Mutating a nanobody against a conjugal transfer protein

The target was a conjugal transfer protein from Gammaproteobacteria, possibly just one domain of it: MTRRVPRIVKLLLLPSCPFSAFADSDAERTALAKIKHEIESLKPLIAEAKAQADSDARVQFQYDWLALDLDRMVLGIQEHLSAPSTQPRSFPPLKGDYRH

The starting binder was a nanobody: QVQLVESGGGLVQPRGSLRLSCAASGFTFSNYLMSWYRQAPGKEREMVSTISAILDAINYSDSVKGRFTISRDNAKNTVYLHMNSLKPEDTAVYYCNADTRGNNPWGQGTQVTVSS

Predicted structure:
Amino acid sequence: MTRRVPRIVKLLLLPSCPFSAFADSDAERTALAKIKHEIESLKPLIAEAKAQADSDARVQFQYDWLALDLDRMVLGIQEHLSAPSTQPRSFPPLKGDYRH
Amino acid sequence: QVQLVESGGGLVQPRGSLRLSCAASGFTFSNYLMSWYRQAPGKEREMVSTISAILDAINYSDSVKGRFTISRDNAKNTVYLHMNSLKPEDTAVYYCNADTRGNNPWGQGTQVTVSS
């Protein structure tokens, strides 16, 4: 007198959470635009750091090199957002080393 | 087709001034960093200056810093190099190029000759 299937049922029902994952091109483009905006808002922080730079230091951080690399990143995102989504692109390498 | 046409070179006395222009076409000029390069006889082409598209950043090589000024006019698709306090060492063919996807063709350049 045992109706028993409970152990199988409780283990096997978890794996199928059907998701409506809302990854679409409009949501992705909106997120990329926010990323671009956040990078652009670094400009006054870079200017502040540059204004505090010790011009007498032996090794000086090259803030203009950093800003040029950030400009390249912003432009790369902007070109993706403004171009047909199927057109391939290539981008120049970043400098990545800002000590001089 | 990407085209870059440099102009404004010439023969100038030491400590003189010149303004170079580079007219660009075949790409969306306002979306690209622009650079000036130069090549003296027997030497490798070297970067002179770069100007950002967006973040108001400019770089100069140490040899021209304080004497040259780069600027751009996006409405005219043109980048400029104002050269002051010219020295015989500045004698070269000057080129512009976009900081693009590598393989842009070079223009003919414009000859700058600083007599001694």
């Amino acid at each position: 007198m045992t109706r028993r299937v409970p152990r199988i049922v409780k283990l096997l029902l978890l794996p199928s959470c059907p998701f409506s994952a809302f990854a679409d091109s409009d949501a992705e483009r909106t997120a990329l635009a926010k990323i671009k905006h956040e990078i652009e808002s670094l400009k006054p922080l870079i200017a502040e750091a540059k204004a505090q730079a010790d011009s007498d230091a032996r090794v000086q951080f090259q803030y203009d090199w950093l800003a040029l690399d950030l400009d390249r990143m912003v432009l790369g995102i902007q070109e993706h957002l403004s171009a047909p989504s199927t057109q391939p692109r290539s981008f120049p390498p970043l400098k990545g080393d800002y000590r001089h | 087709q990407v085209q870059l046409v440099e102009s404004g070179g010439g023969l100038v006395q030491p400590r003189g001034s010149l303004r170079l222009s580079c007219a660009a076409s075949g790409f969306t000029f306002s979306n690209y960093l622009m650079s000036w390069y130069r090549q003296a006889p027997g030497k490798e082409r070297e970067m002179v200056s770069t100007i950002s598209a967006i973040l108001d950043a400019i770089n100069y090589s140490d040899s021209v810093k304080g004497r040259f000024t780069i600027s751009r006019d996006n409405a005219k698709n043109t980048v400029y190099l104002h050269m002051n306090s010219l020295k015989p060492e500045d004698t070269a063919v000057y080129y512009c190029n976009a900081d693009t996807r590598g393989n842009n063709p070079w223009g003919q350049g414009t000859q700058v000759t600083v007599s001694s």

All structures and binding effects here were computed, and none was tested experimentally. Numbering runs sequentially along each chain, not by an antibody scheme.

The nanobody sat mainly against a target helix. Its CDR2 loop covered target A67, L68, L70, V74 and L75, and backbone groups of A53, I54 and L55 hydrogen-bonded to target D71. Binder D56 formed a salt bridge with K43 on another target helix. CDR1 reached target D71, R72 and Q78, while CDR3 met R72 and the loop around P92.

Each mutant was built on the incumbent, the best design so far, and its mutations were kept only if it was predicted to be better.

1. D99E lengthened a CDR3 acid that paired with target R72 and touched P92. Assuming the binder acquired it, the complex was expected to be more stable, and this mutant became the incumbent. E99 kept both contacts and also lay against R72, although binder L55 lost touch with target K43. The extra methylene probably let the acid reach the arginine more comfortably.

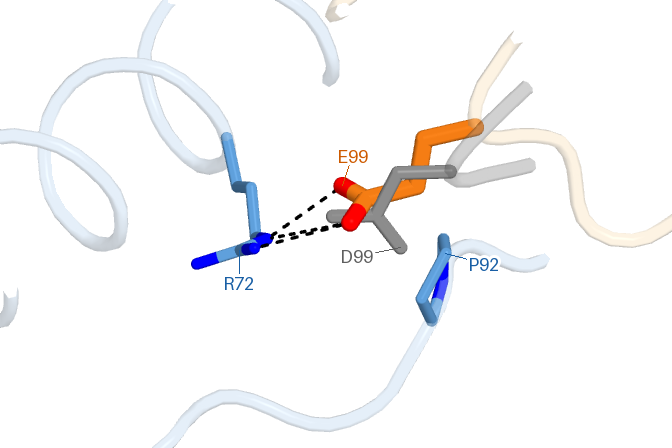
D99E near target R72 and P92, with the old side chain gray, the new one orange and target residues blue. In every panel, a dashed line is a polar contact in that particular model; a bond that most other predictions lack is treated as absent in the text.

2. L55A shortened a CDR2 leucine that rested on target L70 and D71. If it were made, binding would probably be severely compromised. The mutant could not be placed reliably, suggesting that the leucine's hydrophobic bulk helped anchor the loop.

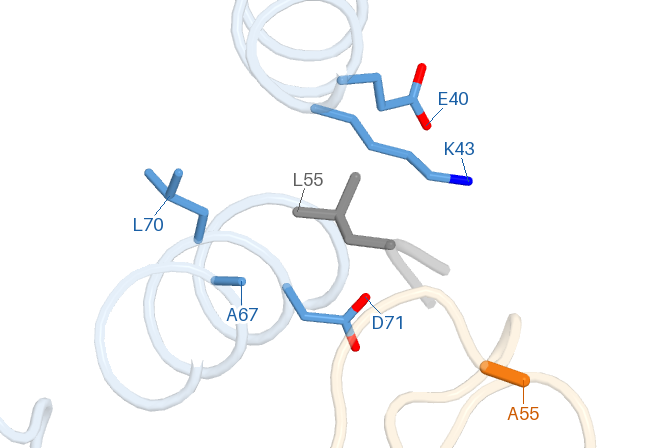
L55A laid onto the earlier pose, near target K43, L70 and D71.

3. A53I enlarged a CDR2 residue that touched target L75 and hydrogen-bonded to D71 through its backbone. When it was modeled, the complex was destabilized. I53 only grazed those residues, despite new contacts from binder L33, S52 and L55. A branched side chain was perhaps too bulky to sit close to the helix.

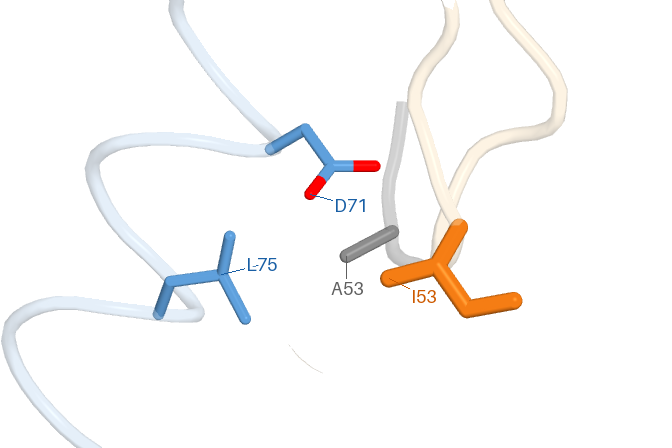
A53I beside target D71 and L75.

4. A57E put an acid in place of the CDR2 alanine facing target A67 and L68. With this mutation, the complex was predicted to be far less stable. No dependable pose emerged. A long, charged side chain was probably a poor match for this close, nonpolar surface.

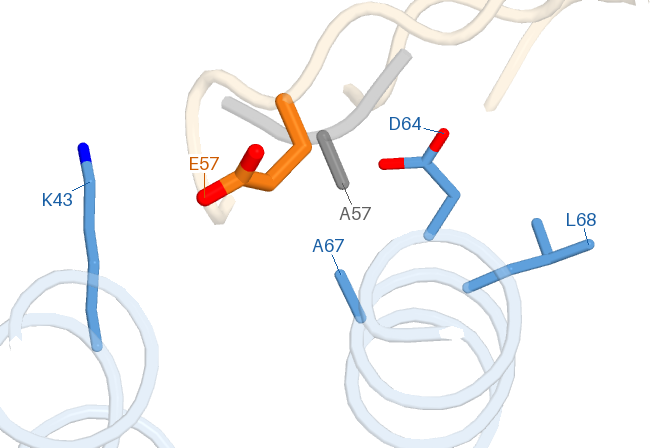
A57E near target D64, A67 and L68.

5. I58K replaced a CDR2 isoleucine that only brushed target D64. Had it been made, binding would probably have suffered greatly. The model found no convincing placement, and so faint an original contact does not explain why. The isoleucine may have supported the nanobody's own structure.

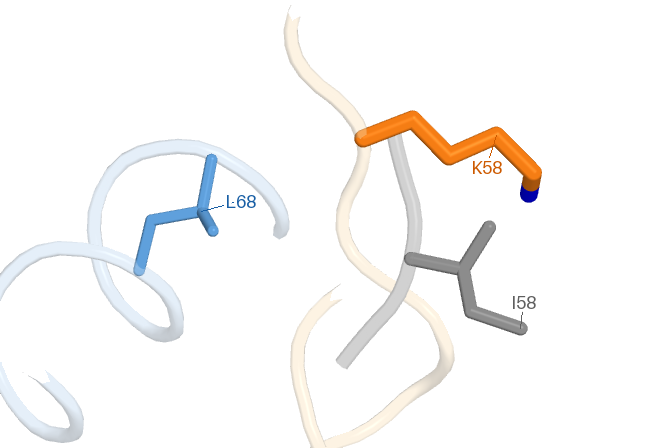
I58K with target L68.

6. D56E/E99I altered the acids that formed salt bridges with target K43 and R72, respectively. When the pair was modeled, the complex was destabilized. The binder took a different pose, with I99 against target A33, K36, Q78 and L81, and E56 scarcely reaching D71. Losing both salt bridges plausibly unseated it, though neither mutation could be blamed alone.

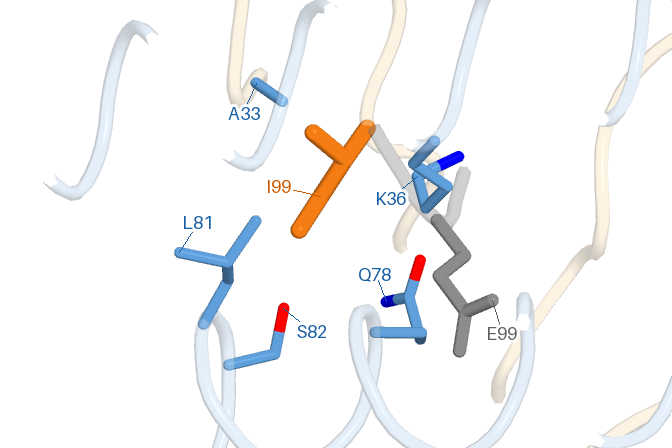
E99I with the old binder laid onto the new pose, near target A33, K36, Q78 and L81.

7. S52A/I54S changed a CDR2 serine next to target D71 and an isoleucine covering V74 and L75. Assuming the binder acquired both, the complex was expected to be less stable. A52 still touched D71 and S54 kept its backbone bond there, but the contacts with V74 and L75 vanished. That lost hydrophobic cover was a likely cost, although removing the S52 hydroxyl may also have mattered.

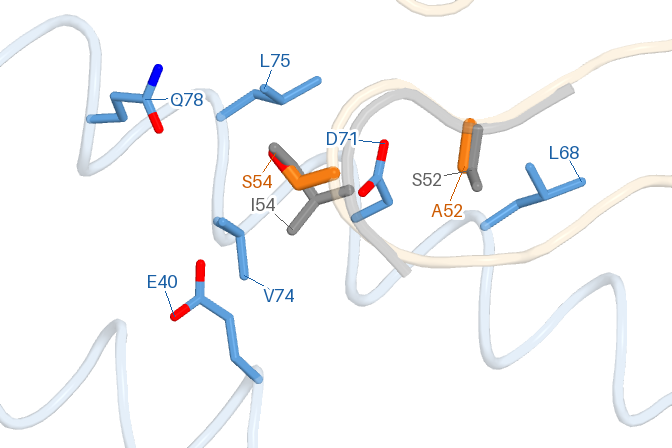
S52A/I54S near target D71, V74 and L75.

8. I54V trimmed one carbon from that same isoleucine over target V74 and L75. If it were made, binding would probably be about the same, so I54 stayed. V54 kept the backbone bond and now leaned on target E40 and D71 instead. These contacts may have offset the lost ones, with valine's similar branching preserving the loop's shape.

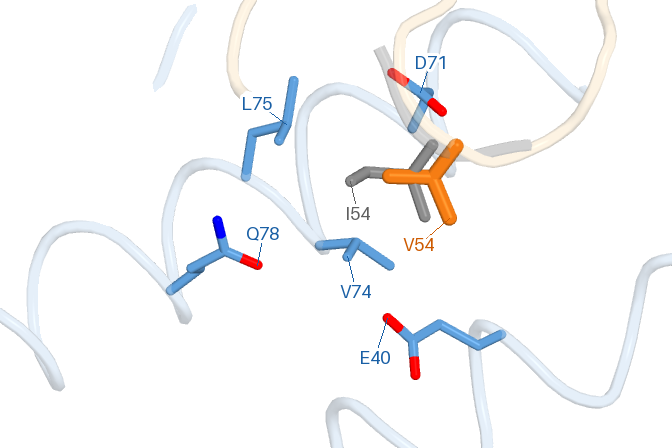
I54V among target E40, D71, V74 and L75.

9. D56M/R101K removed the acid paired with target K43 and swapped the CDR3 arginine that touched target S90. In the model, the complex was destabilized. M56 hardly met K43, and K101 held no lasting contact. Methionine cannot form a salt bridge and lysine lacks arginine's broad, flat tip, so either could have contributed.

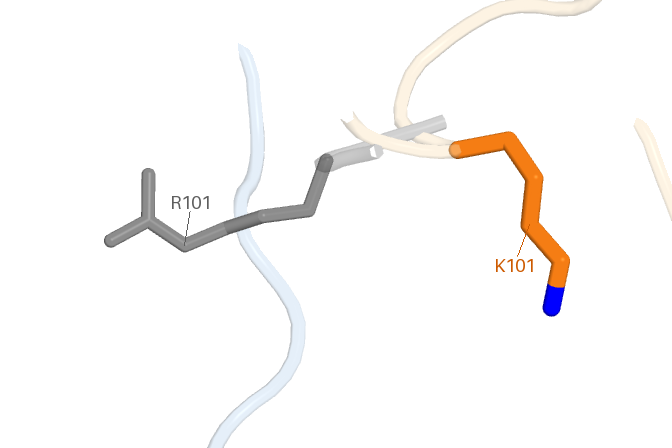
R101K with the old binder laid onto the new pose and no target residue close enough to draw.

10. I54L/A57L placed leucines at the positions facing target V74 and L75, and A67 and L68, respectively. With both present, the complex was predicted to be much less stable. No trustworthy pose was found. Crowding at 57 would fit the A57E result, but this mutant did not separate the two effects.

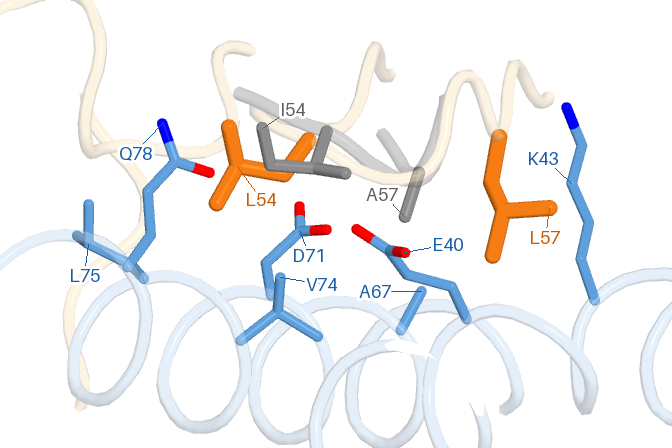
I54L/A57L near target A67, D71, V74 and L75.

11. L33Y/I58V enlarged the CDR1 leucine lying against target R72 and shortened the isoleucine near target D64. If both were made, binding would probably be badly impaired. The binder had no well-defined placement. Tyrosine may have been too large beside R72, or position 58 may again have been sensitive to change.

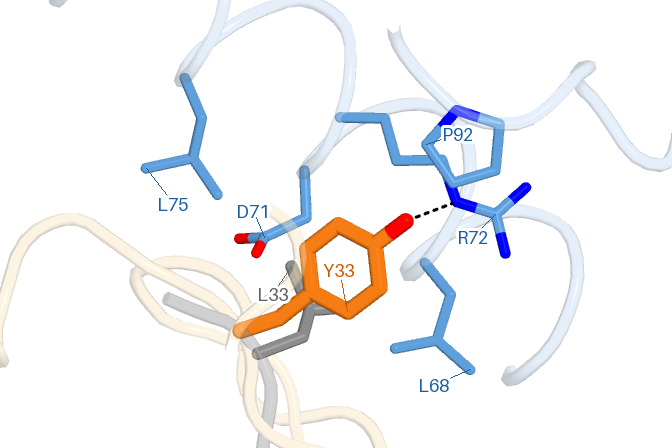
L33Y near target L68, D71, R72 and L75.

12. A53P/N59S changed the alanine contacting target D71 and L75 and the CDR2 asparagine hydrogen-bonded to target W65. When the pair was modeled, the complex was stabilized, giving a new incumbent with E99, P53 and S59. P53 still touched L75 but, lacking a backbone NH, lost the bond to D71, which binder S52 now hydrogen-bonded instead. S59 only skimmed the target. Proline may have stiffened the loop in a useful shape, though neither mutation was tested alone.

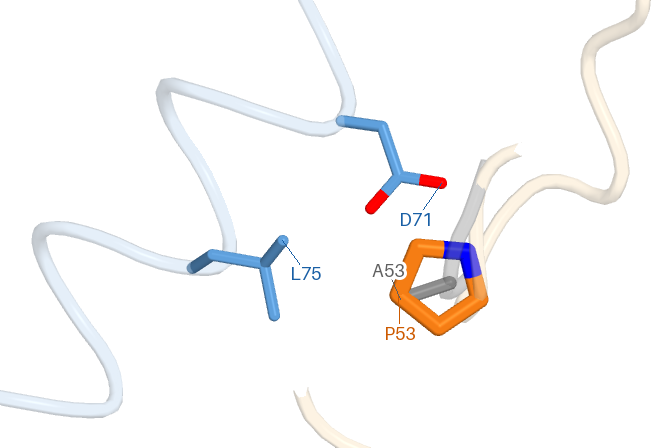
A53P beside target D71 and L75.

13. L55N/R101W replaced the leucine now touching target E40, L70 and D71, and the arginine at target S90. Assuming the binder acquired both, the complex was expected to be less stable. W101 made contacts with target E79, R89 and S90, but N55 barely reached K43, and binder I54 lost its backbone bond to D71. The new CDR3 contacts apparently could not make up for a loosened CDR2.

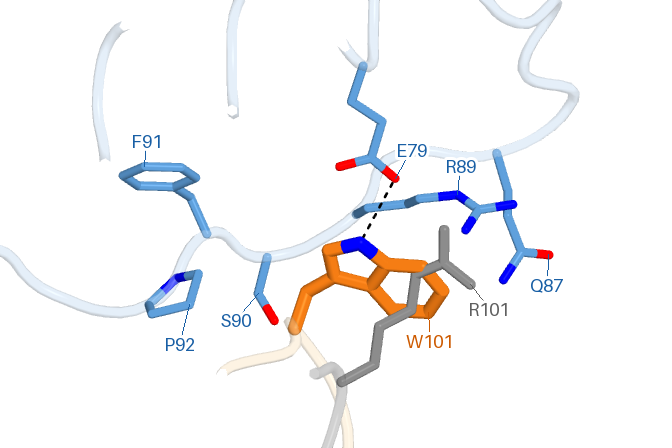
R101W near target E79, R89 and S90.

14. Y32F removed the hydroxyl from a CDR1 tyrosine with no persistent target contact. If it were made, binding would probably be essentially untouched, so Y32 stayed. F32 made no lasting contact either, consistent with a hydroxyl that contributed little.

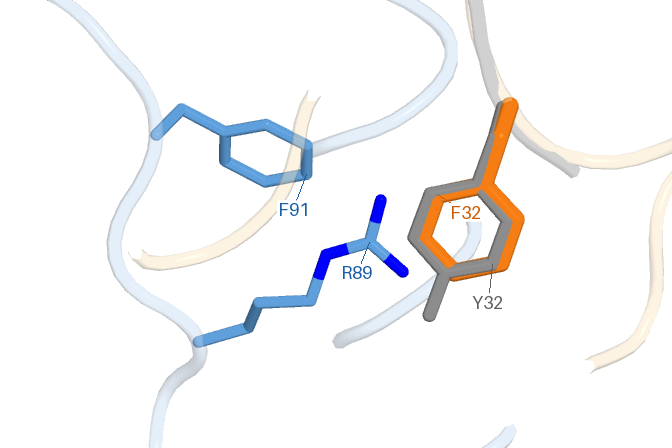
Y32F with target R89 and F91.

15. R101L made the CDR3 position touching target S90 hydrophobic. When it was modeled, the complex was strongly destabilized. L101 only grazed the target loop from Q87 to S90, while binder G26 and Y32 picked up contacts with Q87 and R89. Arginine's reach and polar tip may have suited this loop better, though the contacts do not explain so large a drop.

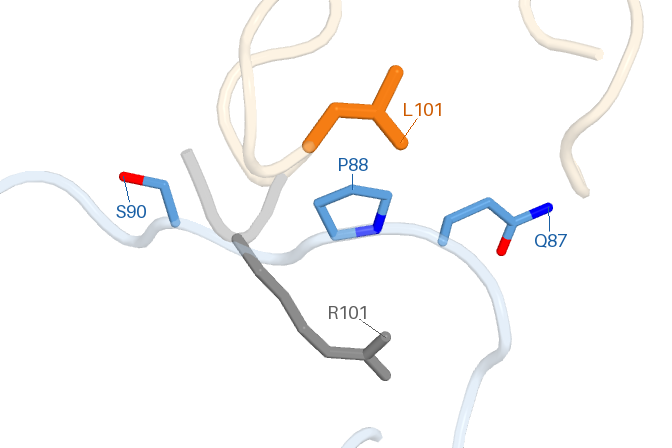
R101L with the old binder laid onto the new pose, near target Q87, P88 and S90.

16. P53I/I54P exchanged the proline at target L75 and the isoleucine that touched E40, V74 and L75 and hydrogen-bonded to D71. With this swap, the complex was predicted to be far less stable. No credible pose resulted. Isoleucine at 53 had already fared poorly, and proline at 54 could not donate the backbone bond, so both were suspect.

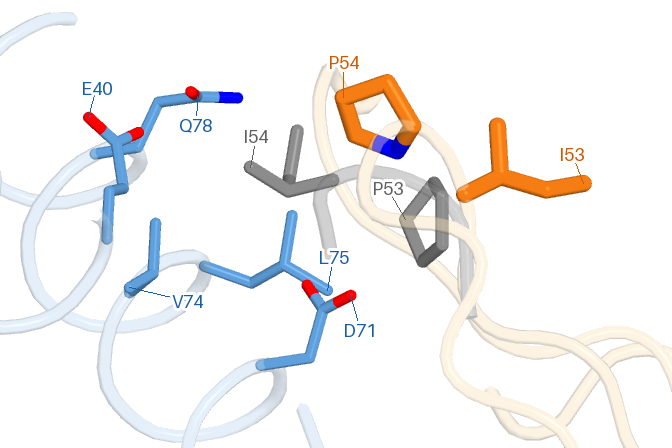
P53I/I54P laid onto the earlier pose, near target D71, V74 and L75.

17. T50G/E99Y removed a CDR2 side chain touching target L68 and replaced the acid paired with target R72. Had both been made, binding would probably have been greatly weakened. The model could not settle on a pose. Losing the salt bridge was one plausible cause, and added flexibility from glycine another.

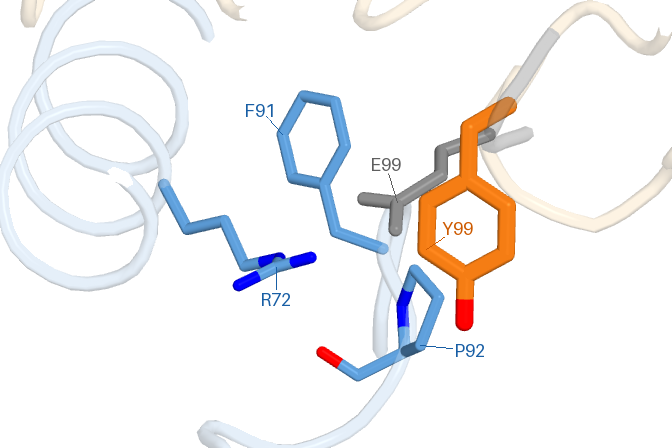
E99Y laid onto the earlier pose, near target R72, F91 and P92.

18. I54L, this time alone, moved the branch point of the side chain facing target E40, D71, V74 and L75. When it was modeled, the complex was destabilized. L54 still touched D71, V74 and L75 but lost its backbone bond, and binder L55 slipped off target E40 and L70. Branching next to the backbone, shared by isoleucine and valine, seemed to help position the loop.

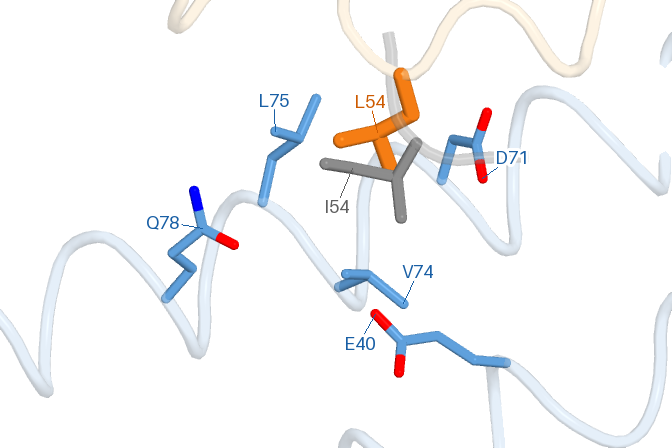
I54L among target E40, D71, V74 and L75.

19. L55F/A57G enlarged the leucine at target E40, L70 and D71 and removed the methyl facing A67 and L68. Assuming the binder acquired both, the complex was expected to be more stable, and this mutant became the incumbent. F55 reached across both target helices, touching I39, E40, K43, I46, A67, L70 and D71. G57 made only light contact, while binder I54 and I58 gained backbone bonds to target K43 and D64. The ring probably filled the groove, and glycine may have let the loop settle closer, but their shares were not separated.

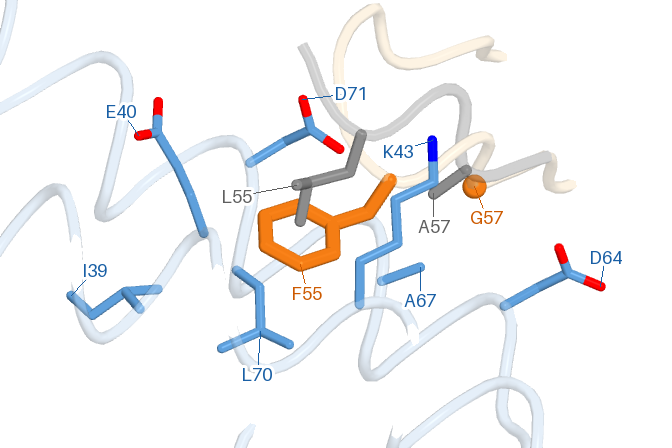
L55F/A57G near target I39, K43, A67, L70 and D71.

The best design overall carried A53P/L55F/A57G/N59S/D99E. It had a confidently modeled interface and was predicted to bind far better than the start: QVQLVESGGGLVQPRGSLRLSCAASGFTFSNYLMSWYRQAPGKEREMVSTISPIFDGISYSDSVKGRFTISRDNAKNTVYLHMNSLKPEDTAVYYCNAETRGNNPWGQGTQVTVSS

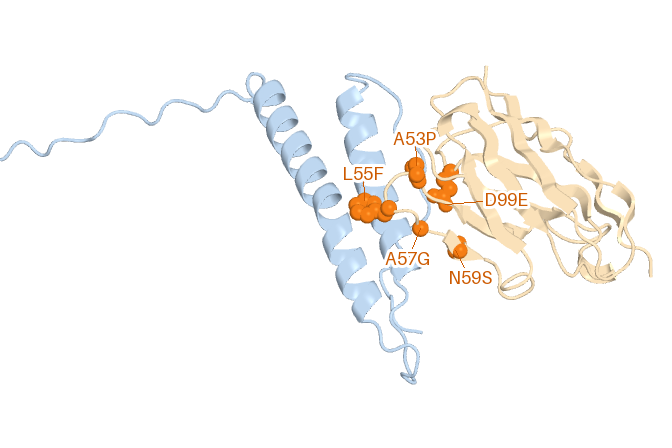
The final complex, with the target pale blue, the binder pale orange and side chains that differ from the start as orange spheres.

For this target, the predictions favored an interface carried by CDR2, with S52 and the backbone of 54 and 55 hydrogen-bonding to target D71. Position 55 wanted a large hydrophobic side chain between the target helices, and 54 wanted isoleucine or valine. Compact residues suited the flanks: alanine or proline at 53, alanine or glycine at 57. Around this core, the models favored glutamate at 99 for target R72, aspartate at 56 for target K43 and arginine at 101 by target S90, although 56 was never changed alone.

The predictions argued against small or polar residues at 55, isoleucine at 53, leucine at 54 or 101, long side chains at 57 and lysine at 58. Mutants that gave up either salt bridge, or the backbone bond from 54 to target D71, were all predicted to bind less well.